Editing a minibinder against a polymerase nucleotidyl transferase domain

The target is a polymerase nucleotidyl transferase domain-containing protein from a marine sediment metagenome, and the sequence shown may be only one domain of it.

Target: MVQNLLKEIKNWAHKNNNLDSLLLVGSYARNKAHQDSDIDLVLIFNDPKKYVNNLDWIKEFGEIEKYEIEYWGRVTSIRTWYKNGIEVEFGITSVEWAEIPVDSGTFRIVSDGSKILVDKSKKLEQLLSEVKKSKIRIGQNYFI

Starting binder, 64 residues: MPSASELAEEAVRYVERNFPEFAEYLRRKGALDPGALSEEEARLFVAHIERKLREFREARRRRQ

The two are predicted to dock like this:
């Protein structure tokens, strides 16, 4: 059920010319998800406003029970509860979310565990490499 | 007149000082360093944080 939904989202992302990349984060990315875990996604768009201002696209992945919009600064999360019982958090952002030098919020999310699902411009591959290098440097400098 | 980004940063610092459990929630959302925000993004962010803080305080009051 979750795997079929992720496949649908991934296929949609590949076909969407505005979407640059798709990143899985949270408990599913860490392989620690349980039955009630939400699916946490970061969707990097070239022009994210289109996908924040019109939410019709989330209906392509199932019949919606409800949704809630959360404004977290660089990321706008659309928390979506589908009638099949699956919750998806669509984290909508721009290419700047993945820019280098890495923003501290991005660093924390990526460091906690992530899996690349779509990476058209290879920005996510570069981001994950940079986060890994920065974690090594931070570990060597263990001052406050 | 402080910029919208300055107001967003002030809101985060206020939360960090006064509501540590809520600040940890914001940390998990990546919201403790909101970055450079447009005027509209900053306004939406501040309004959202205020709403969530009210919900957090109301939930704690009811448990007492």
């Amino acid at each position: 059920m979750v795997q079929n939904l992720l496949k649908e989202i991934k296929n949609w992302a590949h076909k969407n010319n505005n979407l640059d990349s798709l990143l899985l984060v949270g408990s599913y990315a860490r392989n620690k998800a349980h039955q009630d875990s939400d699916i946490d996604l970061v969707l990097i768009f070239n022009d994210p406003k289109k996908y924040v201002n019109n939410l019709d696209w989330i209906k392509e992945f199932g019949e919606i029970e409800k949704y809630e919009i959360e404004y977290w600064g660089r990321v706008t999360s659309i928390r979506t509860w589908y009638k099949n019982g699956i919750e998806v958090e669509f984290g909508i952002t721009s290419v700047e979310w993945a820019e280098i030098p890495v923003d501290s919020g991005t660093f924390r999310i990526v460091s906690d565990g992530s899996k690349i699902l779509v990476d058209k411009s290879k920005k996510l591959e570069q981001l994950l490499s940079e986060v890994k290098k920065s974690k090594i440097r931070i570990g060597q400098n263990y001052f406050i | 007149m402080p910029s919208a980004s300055e107001l967003a940063e002030e809101a985060v610092r206020y939360v960090e000082r006064n509501f540590p459990e809520f600040a940890e929630y914001l940390r998990r959302k990546g919201a403790l360093d909101p970055g450079a925000l447009s005027e509209e993004e900053a306004r939406l962010f501040v309004a959202h944080i205020e709403r969530k803080l009210r919900e957090f305080r109301e939930a704690r009051r009811r448990r007492q």

The site of interest on the target includes strand residues D40, E68, I69, E70, Y71 and E89, loop residues W72, G73, R74 and D103, and helical residues K49, S104, G105, R108 and I109. All structures and outcomes here are computer predictions, and none has been confirmed by experiment. Each trial edits the running best and is compared with it. That role first belongs to the starting binder, which cannot be placed on the target with confidence.

Trial 1. F19→D/A42→L/H48→N/E58→A ranks lower than the start. The edits put a charge in place of a loop aromatic at binder position 19 and alter the size or polarity of three side chains in helix 3. Neither design has a reliable placement, so no contact explains the drop.

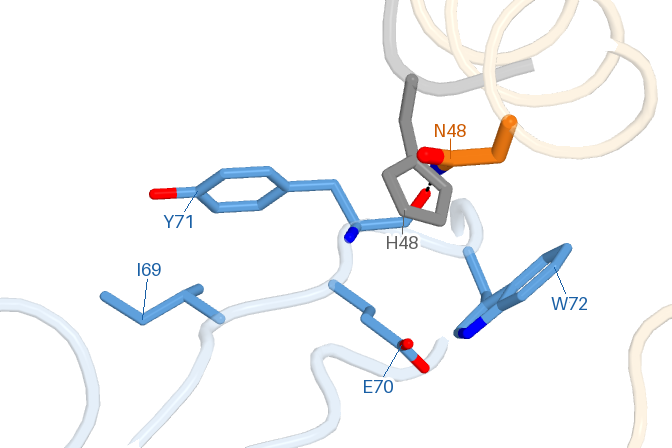
The H48→N edit near target I69, E70, Y71 and W72, with the old side chain in gray, the new one in orange and the target's residues in blue. Each close-up shows one of several predicted models, with close polar atoms joined by dashes; some don't hold up in repeat predictions, and the text doesn't count them.

Trial 2. G30→N/A31→L/L37→Y/H48→F is disfavored by the calculation. Three edits enlarge residues in the loop between the binder's helices 2 and 3, and the fourth makes helix 3 more hydrophobic. Larger side chains can bury more surface, but here no dependable interface emerges.

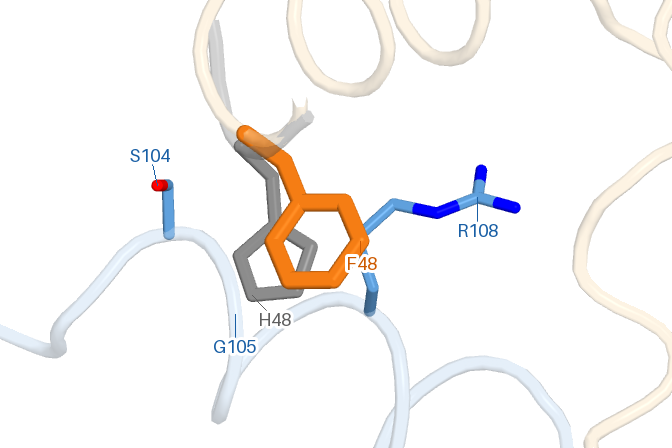
H48→F with target S104, G105 and R108, the old binder laid onto the new pose.

Trial 3. F19→H/Y25→K/S38→T/H48→F ranks below the start. The binder trades a helix 2 aromatic for a positive charge, takes two fairly conservative loop edits and again carries phenylalanine in helix 3. Its position on the target remains uncertain, and the loss cannot be assigned to any one edit.

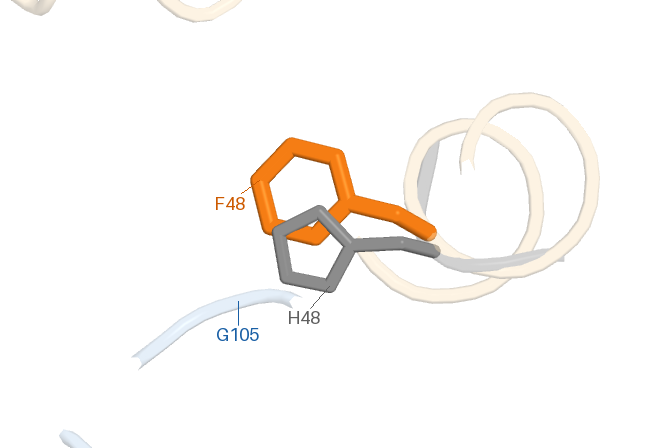
H48→F beside target G105, with the old binder superimposed on the new pose.

Trial 4. With K29→R/A31→E/R51→I, the design ranks lower. Helix 2 keeps its positive charge at position 29, the following loop gains an acid, and helix 3 exchanges an arginine for a branched hydrophobe. There are no trustworthy contacts to show which change matters.

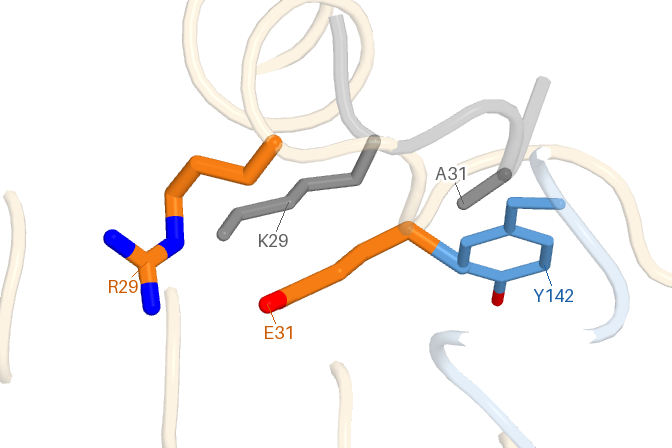
K29→R and A31→E with target Y142, the old binder laid onto the new pose.

Trial 5. The calculation disfavors R27→E/F45→S/K52→N. These edits reverse a charge in helix 2 and remove an aromatic ring and a positive charge from helix 3. Serine and asparagine are relatively poor helix formers, which could contribute, but the docking is too uncertain to offer an explanation.

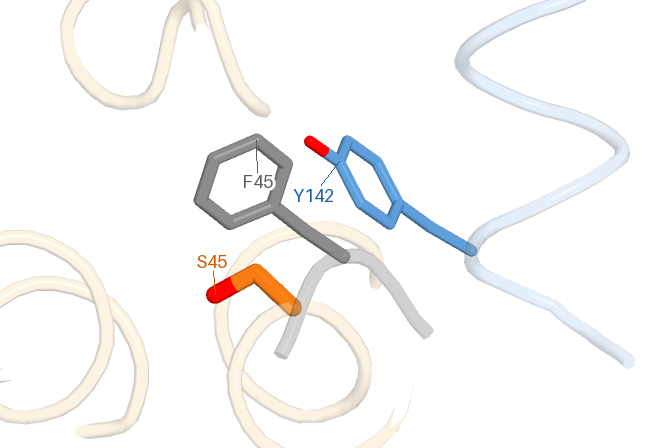
F45→S with target Y142, the old binder overlaid on the new pose.

Trial 6. R27→A/P34→K/F45→L ranks lower. Position 45 in helix 3 stays hydrophobic this time, while helix 2 loses an arginine and the loop loses a proline that restricts its backbone. The binder still finds no settled position, leaving the cause open.

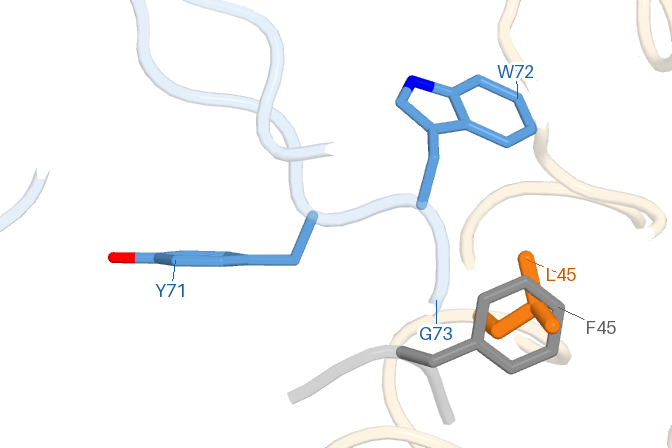
F45→L alongside target Y71, W72 and G73.

Trial 7. L44→Y/R51→K/K52→N is disfavored. All three edits lie in helix 3, adding a phenol ring, exchanging one basic side chain for another and removing a positive charge. With no credible pose to interpret, the starting binder remains the running best.

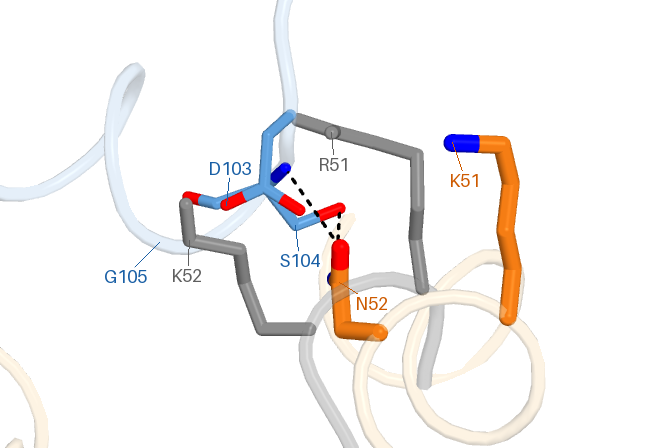
K52→N and R51→K with target D103, S104 and G105, the old binder laid onto the new pose.

Trial 8. E41→Q ranks higher and is carried forward. This helix 3 edit replaces a carboxylate with a neutral amide of nearly the same size, and the binder now has a confident pose. Q41 itself only grazes target G73 and R74. Elsewhere, binder Y25, K29, H48 and I49 lie against target W72, K29 forms a salt bridge with target E89, and R51 forms one with target E68. Losing a negative charge may ease the approach to a site rich in acids, although the nearby R74 is positive and the light contact does not explain the gain by itself.

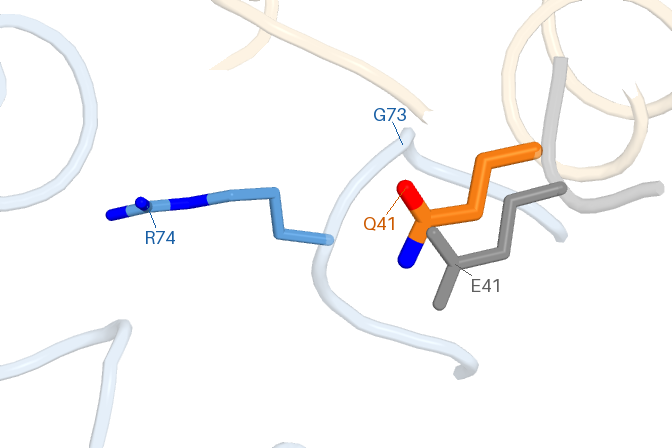
E41→Q next to target G73 and R74.

Trial 9. H48→F alone ranks far lower than the running best. Binder H48, in helix 3, rests against target E70, Y71 and W72, and with phenylalanine there the pose becomes unreliable. The new ring is somewhat larger and cannot hydrogen bond, so it may fit poorly in this particular arrangement. The contacts do not establish the reason.

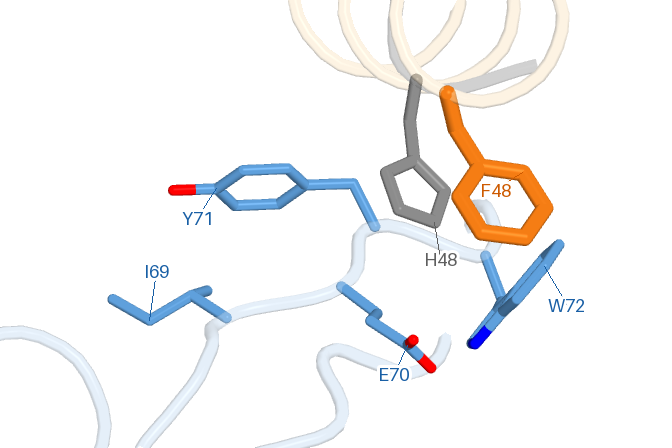
H48→F with target I69, E70, Y71 and W72, the variant laid onto the earlier design's pose.

Trial 10. R28→V/K29→V/H48→Y/R51→K is strongly disfavored, and the binder again loses its defined placement. In helix 2, R28 makes only a glancing contact with target I109, but K29 both lies against target W72 and pairs with E89, a double role that valine cannot fill. In helix 3, the edits alter the ring facing target E70, Y71 and W72 and the arginine paired with E68. The lost lysine charge is a plausible cause, though it is not isolated here.

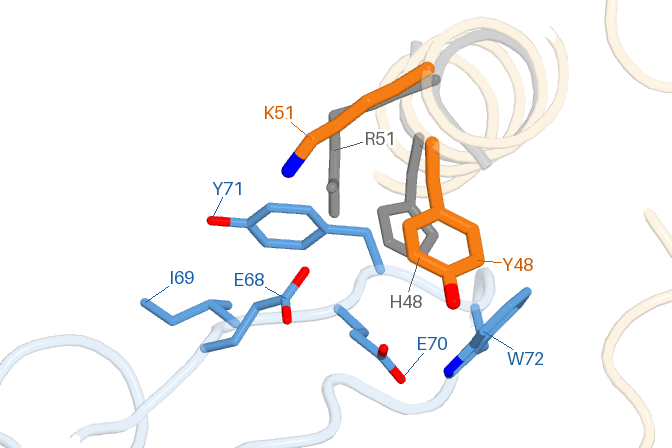
H48→Y and R51→K with target E68 through W72, the variant overlaid on the earlier design's pose.

Trial 11. Y25→E/L37→W/H48→F ranks far higher and becomes the running best. In the binder loop, L37 contacts target G73, whereas the broad indole of W37 spans W72, G73 and R74. Glycine has no side chain, so a flat ring can lie close to its backbone. F48 covers the same target residues as the histidine it replaces. E25, in helix 2, keeps contact with target W72 but brings a like charge close to E70.

The interface also shifts around these edits. Binder F22 and A31 join the packing on W72, and A36 gains a backbone hydrogen bond to target R74. Binder D33, F45 and I49 lose their contacts with target S104, G73 and W72, respectively. Since H48→F alone is disfavored on the same background, the gain needs at least one of the other two edits. The wider reach of W37 is an appealing explanation, but no variant tests it separately.

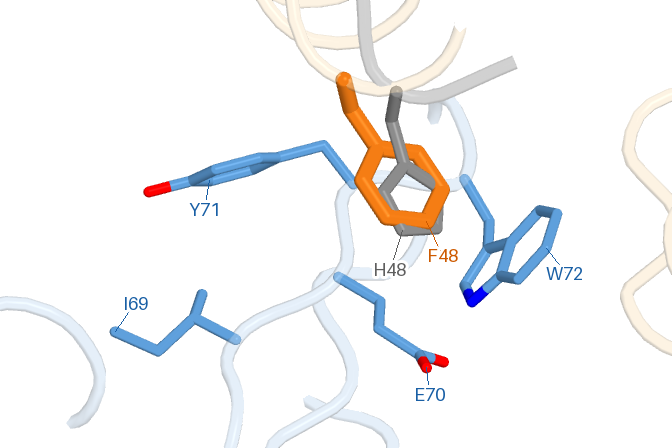
H48→F against target I69, E70, Y71 and W72.

Trial 12. L32→F/Q41→M/F48→L ranks far lower, leaving no dependable pose. In the running best, loop residue L32 sits against target G105 and R108, Q41 against G73 and R74, and F48 against E70, Y71 and W72. The replacements are all hydrophobic, but they add bulk, remove an amide and remove a ring, respectively. This suggests that shape or polarity matters at one or more of these positions.

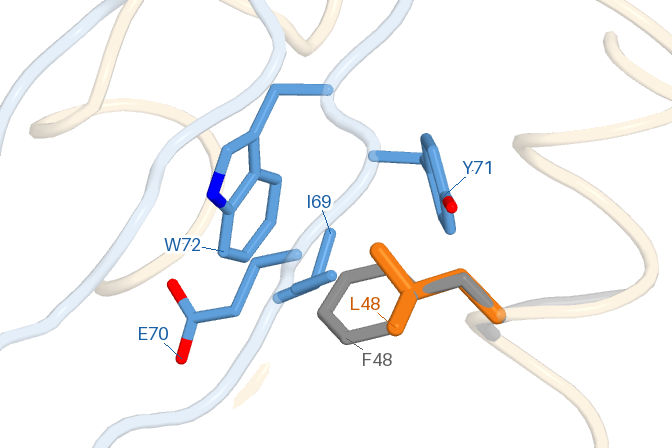
F48→L with target I69, E70, Y71 and W72, the variant laid onto the earlier design's pose.

Trial 13. The calculation strongly disfavors F45→Y. Binder F45, in helix 3, packs against target W72, and adding a single hydroxyl is enough to make the placement uncertain. The likely inference is that this spot has little room for a longer ring or no partner for a buried polar group.

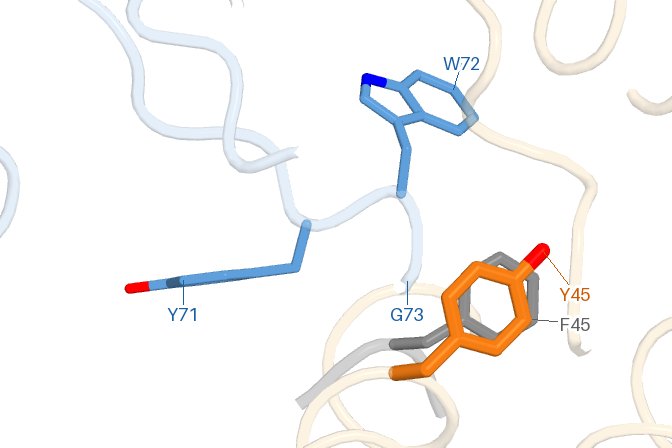
F45→Y with target Y71, W72 and G73, the variant superimposed on the earlier design's pose.

Trial 14. L26→I/G30→E/E40→F/Q41→S falls far lower in the ranking, with no reliable docking. L26 in helix 2 contacts target W72, and isoleucine changes its branching. Loop residue G30 brushes target D103, G105 and I109, where glutamate would add bulk and a charge near an acid. In helix 3, phenylalanine cannot keep the salt bridge from binder E40 to target K49, and serine has less reach than Q41 toward G73 and R74. Any of these could contribute.

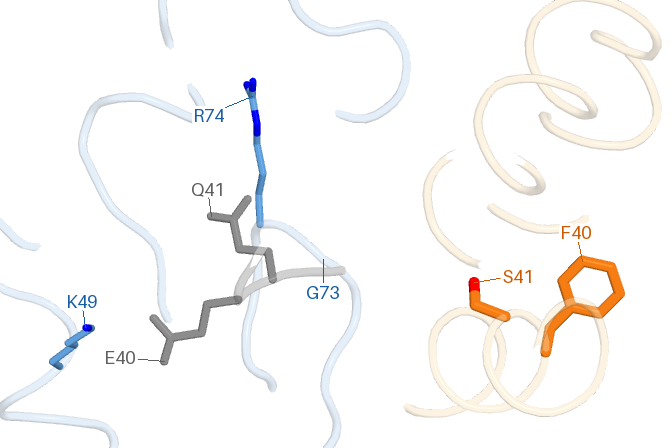
Q41→S and E40→F with target K49, G73 and R74, the variant laid onto the earlier design's pose.

Trial 15. L26→M/L32→S/F45→G/F48→V ranks far lower, although the binder keeps a confident pose. M26 still meets target W72, and V48 still meets E70, Y71 and W72, with a smaller side chain. S32 only skims target R108, where leucine packs on both G105 and R108, and G45 makes just faint contact with Y71 and W72.

Elsewhere, binder E25 leaves W72, while A36 loses its hydrogen bond to target R74 and W37 its packing there. Binder K29 gains a salt bridge with target E70 but approaches the like charge of R79, and binder E24 nears target D112. Thinner packing probably accounts for much of the loss, and the new salt bridge does not make up for it.

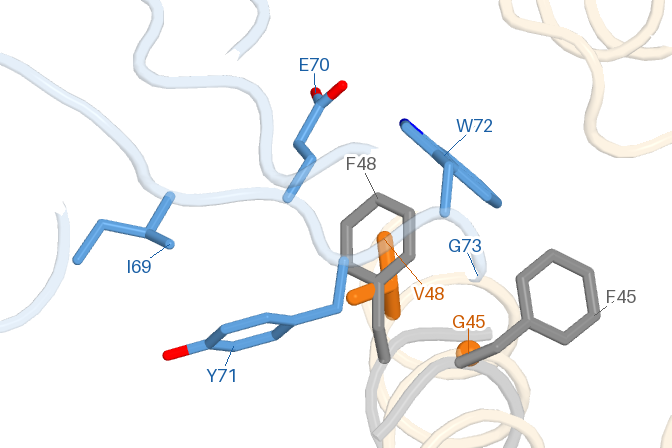
F48→V and F45→G beside target I69 through G73.

Trial 16. E25→R/W37→L/Q41→E is heavily disfavored. Arginine at binder position 25 might be expected to relieve the repulsion with target E70, but the variant has no secure pose in which to show it. The other edits restore starting residues, removing the indole that spans target W72, G73 and R74 and undoing the favored edit of trial 8. Those reversals could mask any benefit from the charge swap.

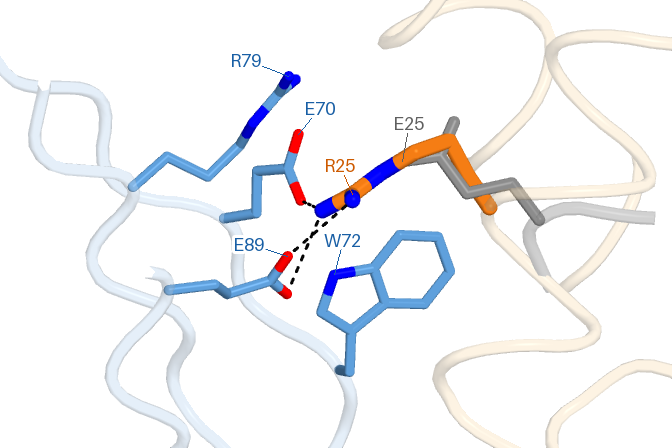
E25→R with target E70, W72, R79 and E89.

Trial 17. K29→I ranks far lower, and confidence in the pose is lost. At the end of binder helix 2, lysine lays its hydrocarbon stem against target W72 while its amino group pairs with E89. Isoleucine is hydrophobic but shorter, branched and uncharged. Together with the valine of trial 10, this suggests that the position needs reach and positive charge, although this edit does not separate the two.

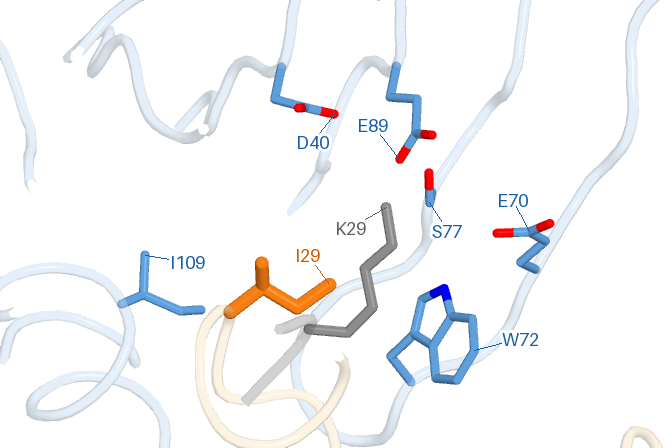
K29→I with target W72, E89 and their neighbors, the variant laid onto the earlier design's pose.

Trial 18. V12→I/F19→H/E24→A/A36→V is favored by the calculation and is kept. Binder positions 12 in helix 1, 19 in a loop and 24 in helix 2 have no lasting contact with the target before or after. At loop position 36, valine preserves the backbone hydrogen bond to target R74 and adds packing against that residue, whose long side chain offers nonpolar surface. This is the most visible explanation, but the other edits could help through the binder's fold or overall charge.

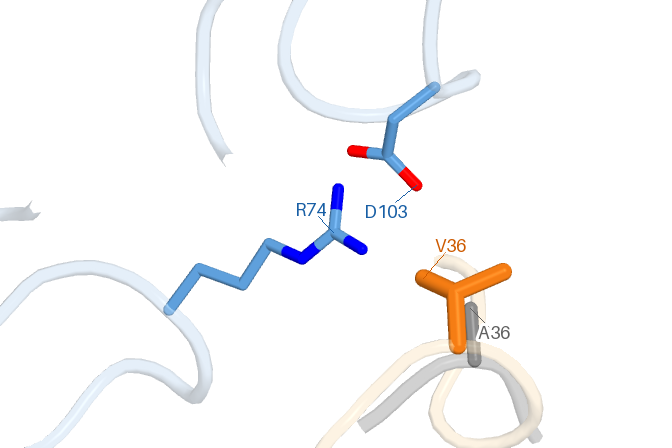
A36→V near target R74 and D103.

The overall best design comes from trial 18. It carries V12→I/F19→H/E24→A/Y25→E/A36→V/L37→W/E41→Q/H48→F, ranks far higher than the start and has a confidently predicted interface.

Final binder: MPSASELAEEAIRYVERNHPEFAAELRRKGALDPGVWSEEQARLFVAFIERKLREFREARRRRQ

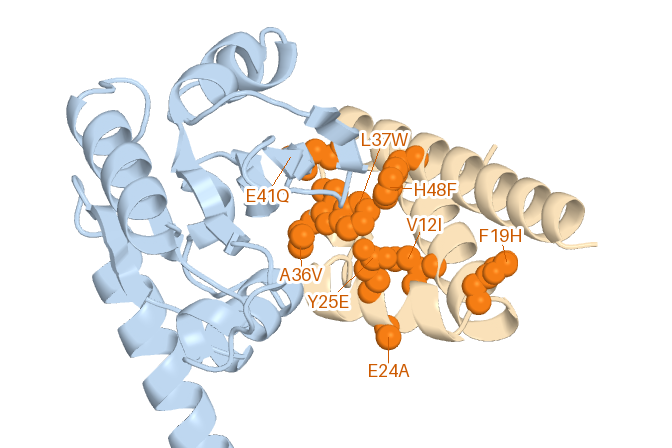
The final complex, with the target in pale blue, the binder in pale orange and the side chains that differ from the start as orange spheres.

The predictions favor a binder that surrounds target W72, here with F22, E25, L26, K29, A31, W37, F45 and F48. The clearest individual preferences are lysine over isoleucine at binder position 29, where it also pairs with target E89, and phenylalanine over tyrosine at position 45. Along target G73 and R74, the calculation favors neutral glutamine over glutamate at position 41. The best design also has a broad aromatic at 37 and a small hydrophobe at 36, both introduced with other edits. Phenylalanine at 48 covers target E70, Y71 and W72, but is favored only in combination with the edits at 25 and 37.

At the edges of the modelled interface, binder L32 packs on target G105 and L44 on Y71, E40 pairs with target K49, and R51 hydrogen bonds to the backbone of target I69. Like charges remain between binder E25, R27, D33 and E55 and target E70, R108, D103 and E68, respectively, and no trial shows that relieving them helps. The predictions argue against replacing K29 with a short hydrophobe, adding a hydroxyl to F45, or shrinking several packing side chains at once.